# Reading a barrel-edge site: a tyrosine, a polar loop and a greasy strand

## The site and the starting binder

The most distinctive residue of this site is a tyrosine close to the target's C-terminus, a broad aromatic surface on the last strand. The target is an outer membrane protein beta-barrel domain-containing protein from Cytophagales. Beside the tyrosine runs a loop of aspartate, glutamine and proline, and beyond it lie strands and a helix rich in nonpolar side chains. The binder is a minibinder of 63 residues.

Every pose and every ranking below comes from a computer model's prediction; nobody has tested any of these designs at the bench.

Target sequence: MKKILLLFIFSLPVMAFAQEQSIGLRIGEPISITYKTFLDDKVSFEGMLGRGSANSTAYYRKVFDSNKPMPGAFYLNHSAGGGISLNGRVAYHEDITAEFDITEGTLLAFGGGGLQFRSINVDYAYQESPDATMVRYENKDNIDFGLEVFGGGEYYFEDQPISVFAELGLMMEIADRPGHVKLQGGIGARYHF

Starting binder: QHYSKEQQEEYKKIFLEILKEVLKEKLKNASPEEREIGKKAVEIAENGSPQEVVLILSIVIIL

Predicted complex (target, then binder):
Amino acid sequence: MKKILLLFIFSLPVMAFAQEQSIGLRIGEPISITYKTFLDDKVSFEGMLGRGSANSTAYYRKVFDSNKPMPGAFYLNHSAGGGISLNGRVAYHEDITAEFDITEGTLLAFGGGGLQFRSINVDYAYQESPDATMVRYENKDNIDFGLEVFGGGEYYFEDQPISVFAELGLMMEIADRPGHVKLQGGIGARYHF
Amino acid sequence: QHYSKEQQEEYKKIFLEILKEVLKEKLKNASPEEREIGKKAVEIAENGSPQEVVLILSIVIIL
Repeated sequence: MKKILLLFIFSLPVMAFAQEQSIGLRIGEPISITYKTFLDDKVSFEGMLGRGSANSTAYYRKVFDSNKPMPGAFYLNHSAGGGISLNGRVAYHEDITAEFDITEGTLLAFGGGGLQFRSINVDYAYQESPDATMVRYENKDNIDFGLEVFGGGEYYFEDQPISVFAELGLMMEIADRPGHVKLQGGIGARYHF
Repeated sequence: QHYSKEQQEEYKKIFLEILKEVLKEKLKNASPEEREIGKKAVEIAENGSPQEVVLILSIVIIL
């Protein structure tokens, strides 16, 4: 954990912006801080900063085999920590309060898409050839970029600056493992200004 | 959506209490240096805007 980064983040001023804005937290994958602002009555922009889980062993083996540190390198294993994710996304919202016979508060359905950037540090252990006995190590920042689509619902409490939401989505990688698809999403809450 | 300054200050107090409880739990086994960082975070939140408290709380929960 980057405890020194915690102090840096806490010293940054939070700027107030006009329009319908919120700051929130999503528990899920990636676990994220979210900033959301409405561009008009229906369309929002959202920025997210999060921490995602490492990928599978098969994922990293394939990445290693596609980007070997030397010809003939033989993958042994890897060690990866949690990564940093950054999202920019746009969503369309539809008020579905009446469809659910809700008499207090507001329920919005939403759907949209966006971009996701991820960075995770991976330590690979390998041999120079299958017959070698000496273990070698290579540390790499595993950087990825992808497209996401997502949908969900957000419930706004009556007369309170709080909403809760649930969402589910897919992310398709373009860079690290092109075509690899990940399930993402979670549940969360937002405080509105 | 228009929320009064009084309502925002009320929620700031709630989030600040939550922040203190979350930090107490997360810092149980922390080093003295980490505990000092936690105390600084509370001081910043106590003197900050409601938006700053929510941001700090969100960061603490994630980390």

The tyrosine is the target's Y191, and the loop is its D159, Q160 and P161. In the starting model, the binder reached them mostly from its N-terminal loop and helix 1. Binder Y3 hydrogen-bonded to the backbone of Q160, Q7 did the same to the backbone of D159, Y11 hydrogen-bonded to Q160, and F15 lay against Y191. Helix 3 covered the nonpolar side: Q51 touched the target's F193, V54 touched I23 and Y191, and S58, I59, I61 and I62 lined up along L25, I31, S32 and I33. This design was the first baseline.

## Helix 1 at the loop, helix 3 at the tyrosine

Round 1 combined three mutations: Y11F, E17K and V54A. The variant ranked worse, so the baseline stood. Y11 had hydrogen-bonded to Q160 and packed against P161, I162 and Y191, V54 had packed on I23 and Y191, and E17 had no lasting contact with the target. The model found no dependable placement for the variant, so there are no new contacts to compare. Phenylalanine keeps the ring but lacks the hydroxyl needed for that hydrogen bond, and alanine offers less nonpolar surface than valine. Either may have contributed, but the round cannot separate them.

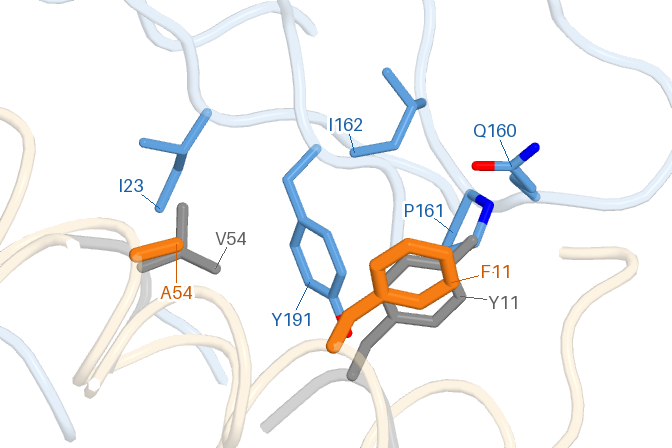
Close-up of Y11F and V54A, with the old side chains in gray, the new ones in orange and target residues I23, Q160, P161, I162 and Y191 in blue. Each close-up shows one of several predicted models, with close polar atoms joined by dashes; the text follows the consensus of the predictions, so the two can differ.

Round 2 made a single mutation, L55T, in helix 3. Predicted affinity fell, and the mutation was dropped. L55 had made only a slight contact with the target's I33, and the variant again came back without a trustworthy pose. The likely reason is that threonine is smaller and more polar than leucine, a poor trade beside nonpolar residues.

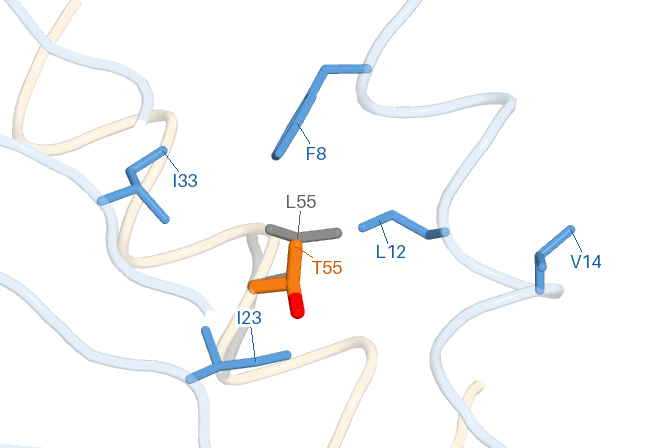
Close-up of L55T, with target residues F8, L12, V14, I23 and I33.

Round 3 paired I37L in helix 2 with Q51P in helix 3. The pair ranked better and became the new baseline. I37 had only grazed the target's L6, and L37 made no lasting contact. At position 51, glutamine had touched F193 alone, while proline packed on both F193 and Y191. The binder also shifted: Y11 exchanged its bond to Q160 for one to the backbone of D159 and now packed on Q160, F15 gained I162, Y3 lost H192, and Q7 lost its bond to the D159 backbone. Proline's compact nonpolar ring may suit the two aromatic residues better than a polar glutamine, though the two mutations were never tried apart.

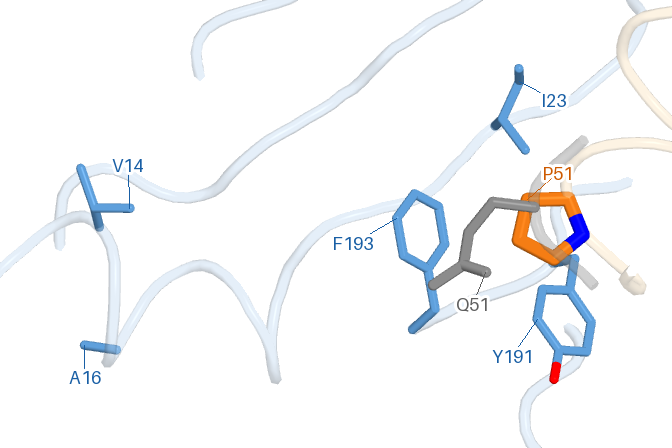
Close-up of Q51P, with target residues V14, A16, I23, Y191 and F193.

## Positions at the margin of the contact

Round 4 was K13Q, in helix 1. It brought a predicted gain and was carried forward. Neither lysine nor glutamine touched the target steadily, so the direct contacts do not explain the result. What changed lay nearby: Y3 returned to H192, and Q7 recovered both its bond to the D159 backbone and its packing on P161. In exchange, Y11 gave up its D159 bond and its packing on Q160, and F15 left I162. Whether that exchange produced the gain is unclear.

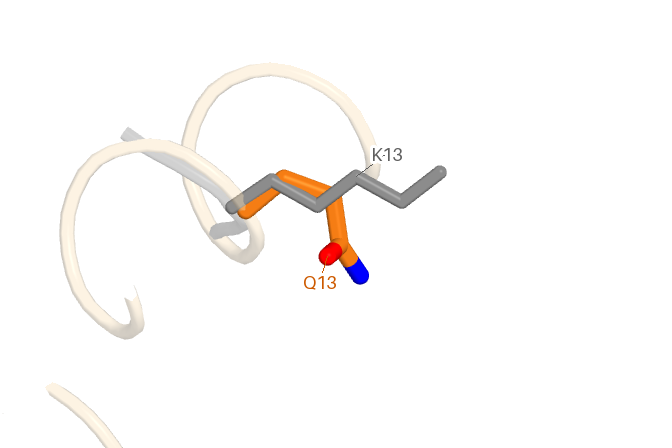
Close-up of K13Q, with the old binder laid onto the new pose and no target residue close enough to be drawn.

Round 5 was Q8I, one helical turn from the loop contacts. It was predicted to be neutral, and the baseline kept its glutamine. Both side chains only brushed Y191, which may be why the swap mattered so little. The pose did move, however. Y11 returned to the backbone of D159 and to Q160, and I14 met I162, while Y3 lost Q160 and H192 and Q7 lost its D159 bond. These gains and losses seem to have roughly balanced.

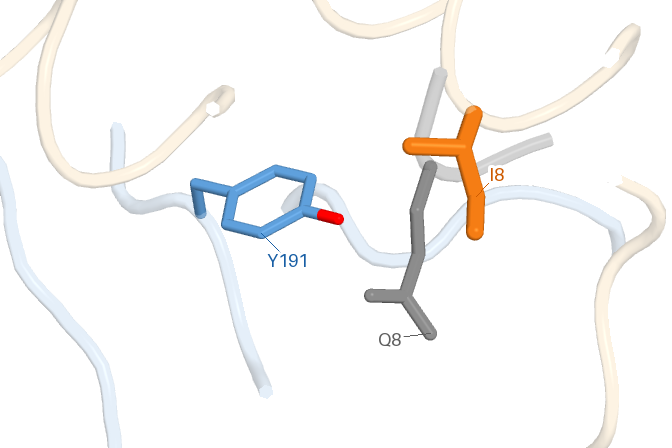
Close-up of Q8I, with target residue Y191.

Round 6 was E52V, in helix 3. The variant ranked better, and V52 entered the baseline. E52 had been lying against the target's L12; V52 made no steady contact at all, while neighboring P51 regained Y191. The plausible inference is that the benefit came from taking a charged side chain off a nonpolar leucine, not from any new contact by valine.

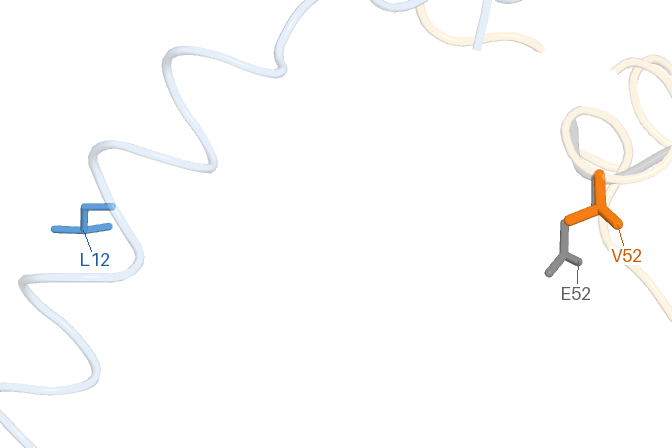
Close-up of E52V, with target residue L12.

## The polar loop, Y191 and the middle of the strands

Round 7 changed three contact residues at once: Y3I, Q7E and F15L. Predicted affinity fell sharply, and none was kept. Y3 had packed on Q160, P161 and H192, but I3 held only P161. Q7 had used its side chain to bond to the backbone of D159 while packing on P161, and E7 did neither. F15 had packed on Y191, and L15 lost it. The drop probably reflects the combined loss of polar and aromatic contacts along the loop, with no way to divide the blame.

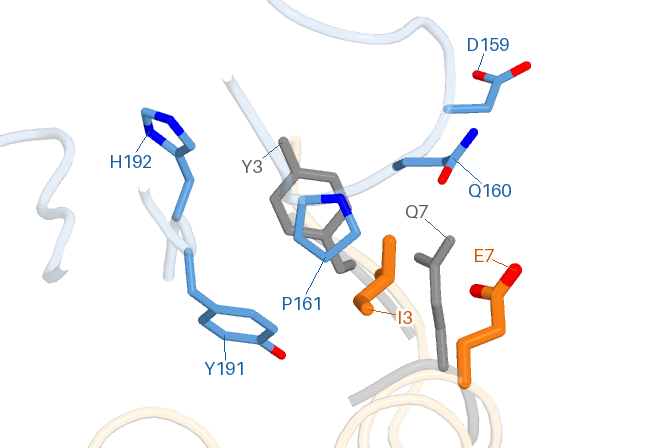
Close-up of Y3I and Q7E, with target residues D159, Q160, P161, Y191 and H192.

Round 8 was S58Y alone, where helix 3 crosses the strands. It ranked far worse, and S58 stayed. Serine had touched only I33; tyrosine touched I33, I23, G24 and L25. On paper that is a richer contact, yet P51 lost Y191 at the same time. The likely explanation is size: a bulky ring in a place that had held a small serine may cost more than its extra contacts repay.

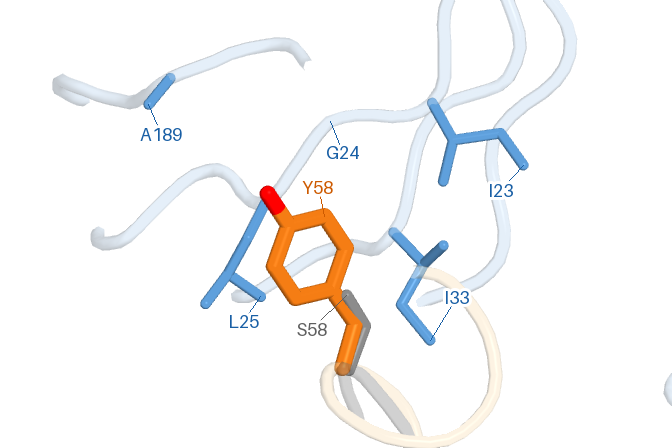
Close-up of S58Y, with the old binder laid onto the new pose and target residues I23, G24, L25, I33 and A189.

Round 9 brought together Y11W, F15I and V52D. Together they were predicted to be beneficial, and all three joined the baseline. W11 reproduced what Y11 had done, with a hydrogen bond to Q160 and packing on P161, I162 and Y191. I15 kept the contact with Y191, and D52, like V52, stayed clear of the target. Elsewhere, V54 traded Y191 for G24, L55 lost I33, and I61 lost L25. Tryptophan's larger aromatic surface may have helped, but the contact list does not show a clear advantage, and the three mutations cannot be ranked against one another.

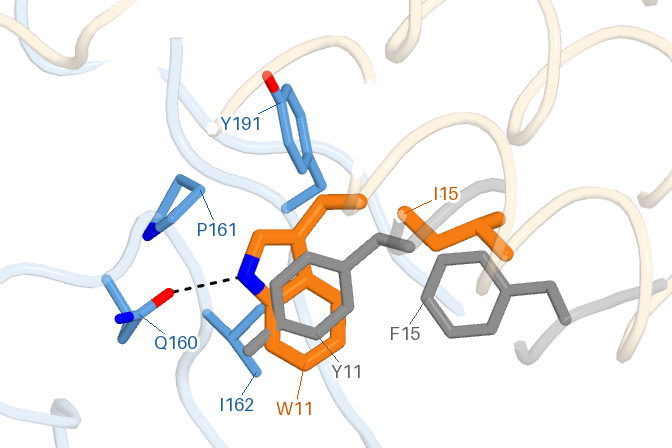
Close-up of Y11W and F15I, with target residues Q160, P161, I162 and Y191.

Round 10 was W11V by itself. The loss was large, and W11 remained. Valine still packed on P161, I162 and Y191, but its side chain cannot hydrogen-bond, and the link to Q160 vanished. I15 gained I162, while S58 lost L25. Because this was a single mutation, the loss can be laid at position 11, probably through the missing hydrogen bond, the missing aromatic surface, or both.

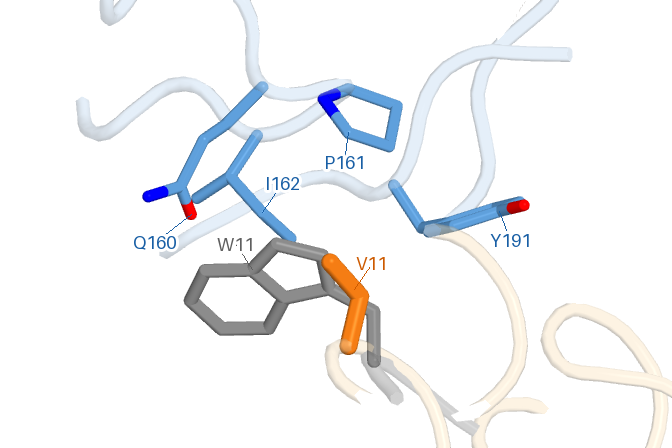
Close-up of W11V, with target residues Q160, P161, I162 and Y191.

## The C-terminal end of helix 3 and its neighbors

Round 11 joined Y3F, P51Y and I62V. This set ranked far worse and was discarded. In the baseline, Y3 packed on Q160 and P161, and P51 on Y191 and F193. I62 packed on L25, I31, S32, I33 and R51, and its backbone hydrogen-bonded to R51. The model could not place the variant reliably, so the contacts cannot say which change did the damage.

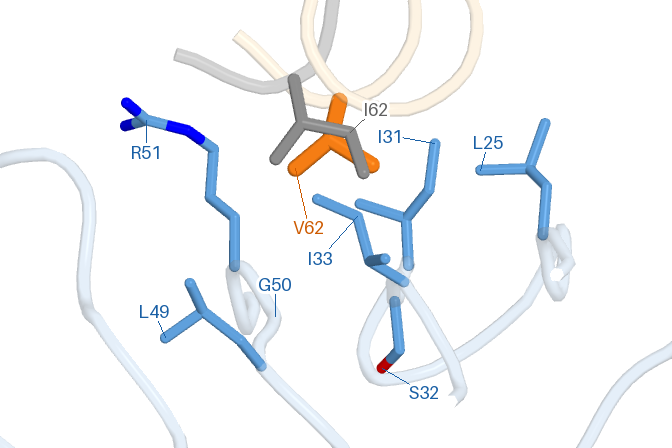
Close-up of I62V, with target residues L25, I31, S32, I33, L49, G50 and R51.

Round 12 put two positive charges at the binder's C-terminus, I62R and L63K. They were predicted to be strongly deleterious, and the baseline was unchanged. Besides the contacts of I62, this replaced L63, which packed on the target's I84 and also bonded to R51 through its backbone. Once more no firm pose emerged. Charged side chains are a poor match for nonpolar neighbors, and positive ones would also tend to repel R51, which is the likely trouble here.

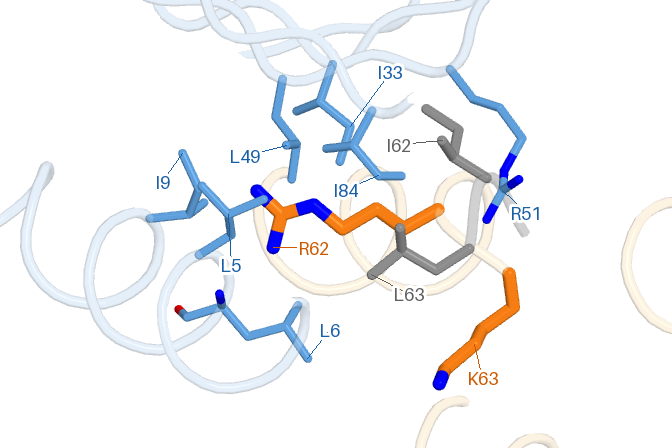
Close-up of I62R and L63K, with the variant laid onto the earlier design's pose and target residues L5, L6, I9, I33, L49, R51 and I84.

Round 13 was a gentler set of nonpolar swaps: I15M, I59L and I62V. Even so, it ranked worse and was not kept. M15 held on to Y191. L59 kept I33 but exchanged F10 for I9. V62 kept I31, S32, I33 and the backbone bond to R51, and gained G50, but lost its packing on L25 and R51. V54 swapped G24 for Y191, and I61 picked up L25. Valine's smaller side chain may fill the space at position 62 less well, although the other two changes could share the cost.

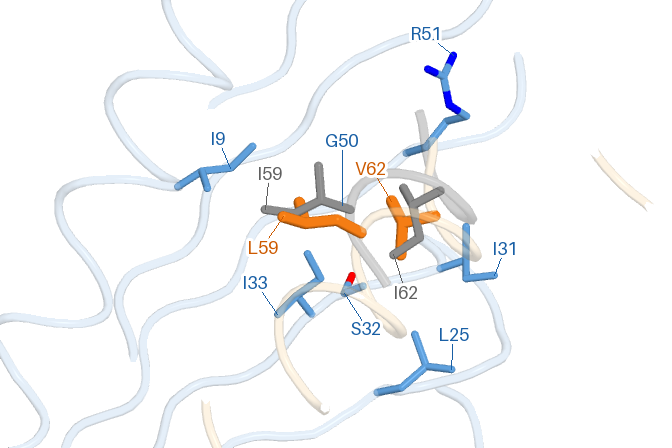
Close-up of I62V and I59L, with target residues I9, L25, I31, S32, I33, G50 and R51.

Round 14 matched L19V in helix 1 with P51L in helix 3. Predicted affinity dropped steeply, leaving the baseline as it was. L19 had barely reached L25, whereas P51 packed on Y191 and F193. No settled pose was found for the variant, so the cause stays open. Leucine is nonpolar too, so greasiness alone does not appear to be enough at position 51.

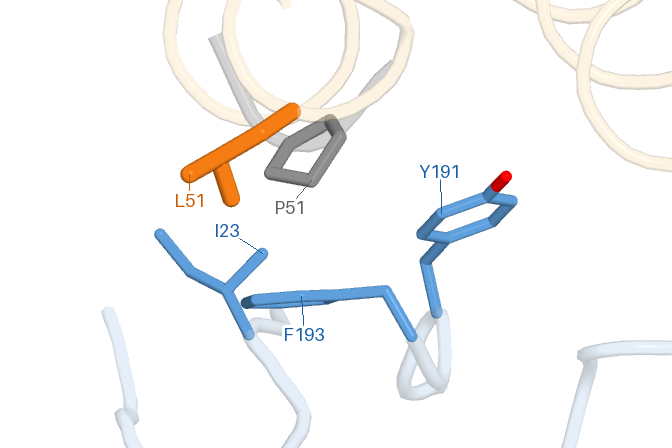
Close-up of P51L, with target residues I23, Y191 and F193.

Round 15 combined I15L with I62T. The pair ranked far worse and was rejected. L15 still packed on Y191. T62 kept its backbone bond to R51, but of all the side-chain packing only I31 remained. The pose shifted, with V54 moving from G24 to Y191 and I61 gaining L25. Threonine's smaller, more polar side chain is a reasonable suspect, since the backbone bond survived and the ranking still collapsed.

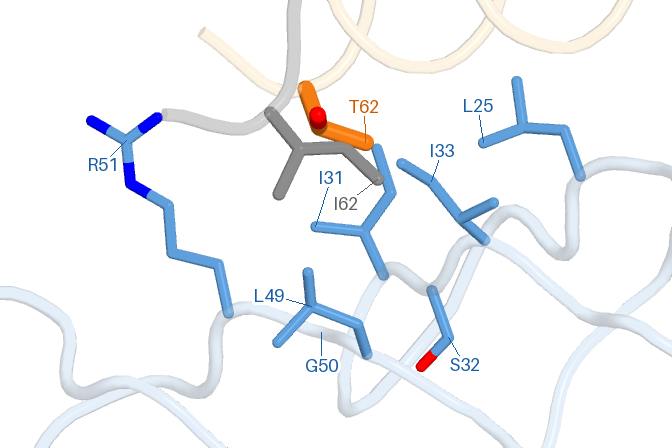
Close-up of I62T, with target residues L25, I31, S32, I33, L49, G50 and R51.

Round 16 was I59F alone. It made no real difference to the ranking, and I59 was retained. Isoleucine had packed on F10 and I33; phenylalanine kept I33 and replaced F10 with L5 and L49, while S58 lost L25. One nonpolar side chain had exchanged some nonpolar partners for others, which fits a neutral prediction.

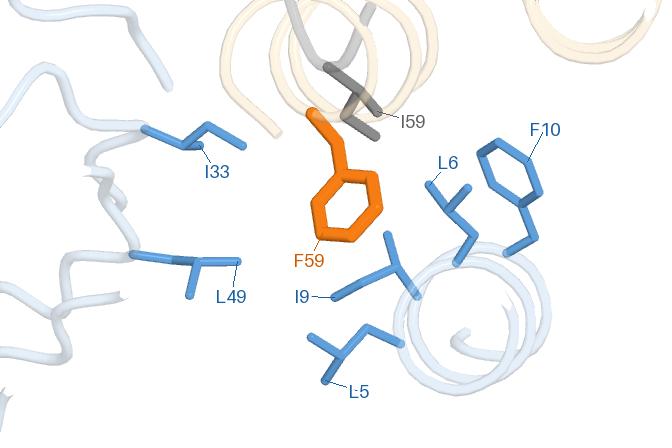
Close-up of I59F, with target residues L5, L6, I9, F10, I33 and L49.

The best design overall was therefore the one from round 9. It differs from the start by Y11W, K13Q, F15I, I37L, Q51P and E52D, and it ranked far better than the start.

Final binder: QHYSKEQQEEWKQIILEILKEVLKEKLKNASPEERELGKKAVEIAENGSPPDVVLILSIVIIL

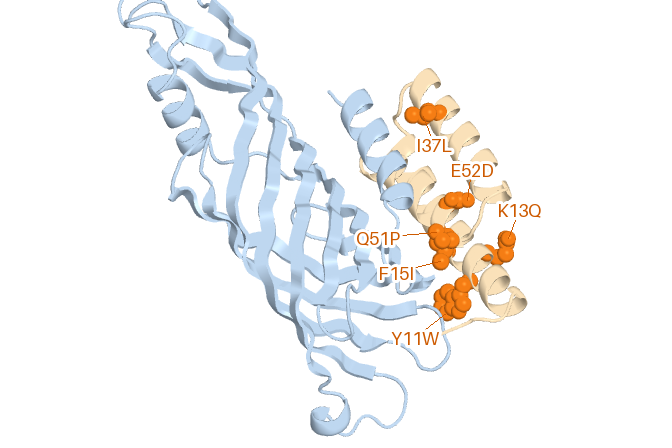
The whole final complex, with the target in pale blue, the binder in pale orange and the side chains that differ from the start as orange spheres.

## What this target wants from a binder

The predictions favor a binder that treats the site as two surfaces. At the loop, position 11 carries the most clearly supported lesson: an aromatic side chain that can also hydrogen-bond to Q160. Tyrosine and tryptophan both did so, valine alone was costly, and phenylalanine fared worse in company. Y3 and Q7 are best left alone, since replacing them was unfavorable each time, though always alongside other changes.

Against Y191 and F193, proline at position 51 is favored. Tyrosine and leucine there each belonged to sets that ranked far worse. Position 15 needs a nonpolar side chain that reaches Y191, but the rounds do not settle which is best.

Along the strands, the predictions favor a full-sized isoleucine at position 62 for L25, I31 and I33, with nonpolar L63 beside it. Valine, threonine and arginine at 62 all came in losing sets. Position 59 tolerates isoleucine or phenylalanine, L55 should stay nonpolar, and S58 should stay small. At position 52, the safest reading is to keep a long charged side chain off L12; both valine and the shorter aspartate avoided it.

The broader warning is that more contacts did not always mean a better ranking, as S58Y showed, and that K13Q helped without touching the target at all.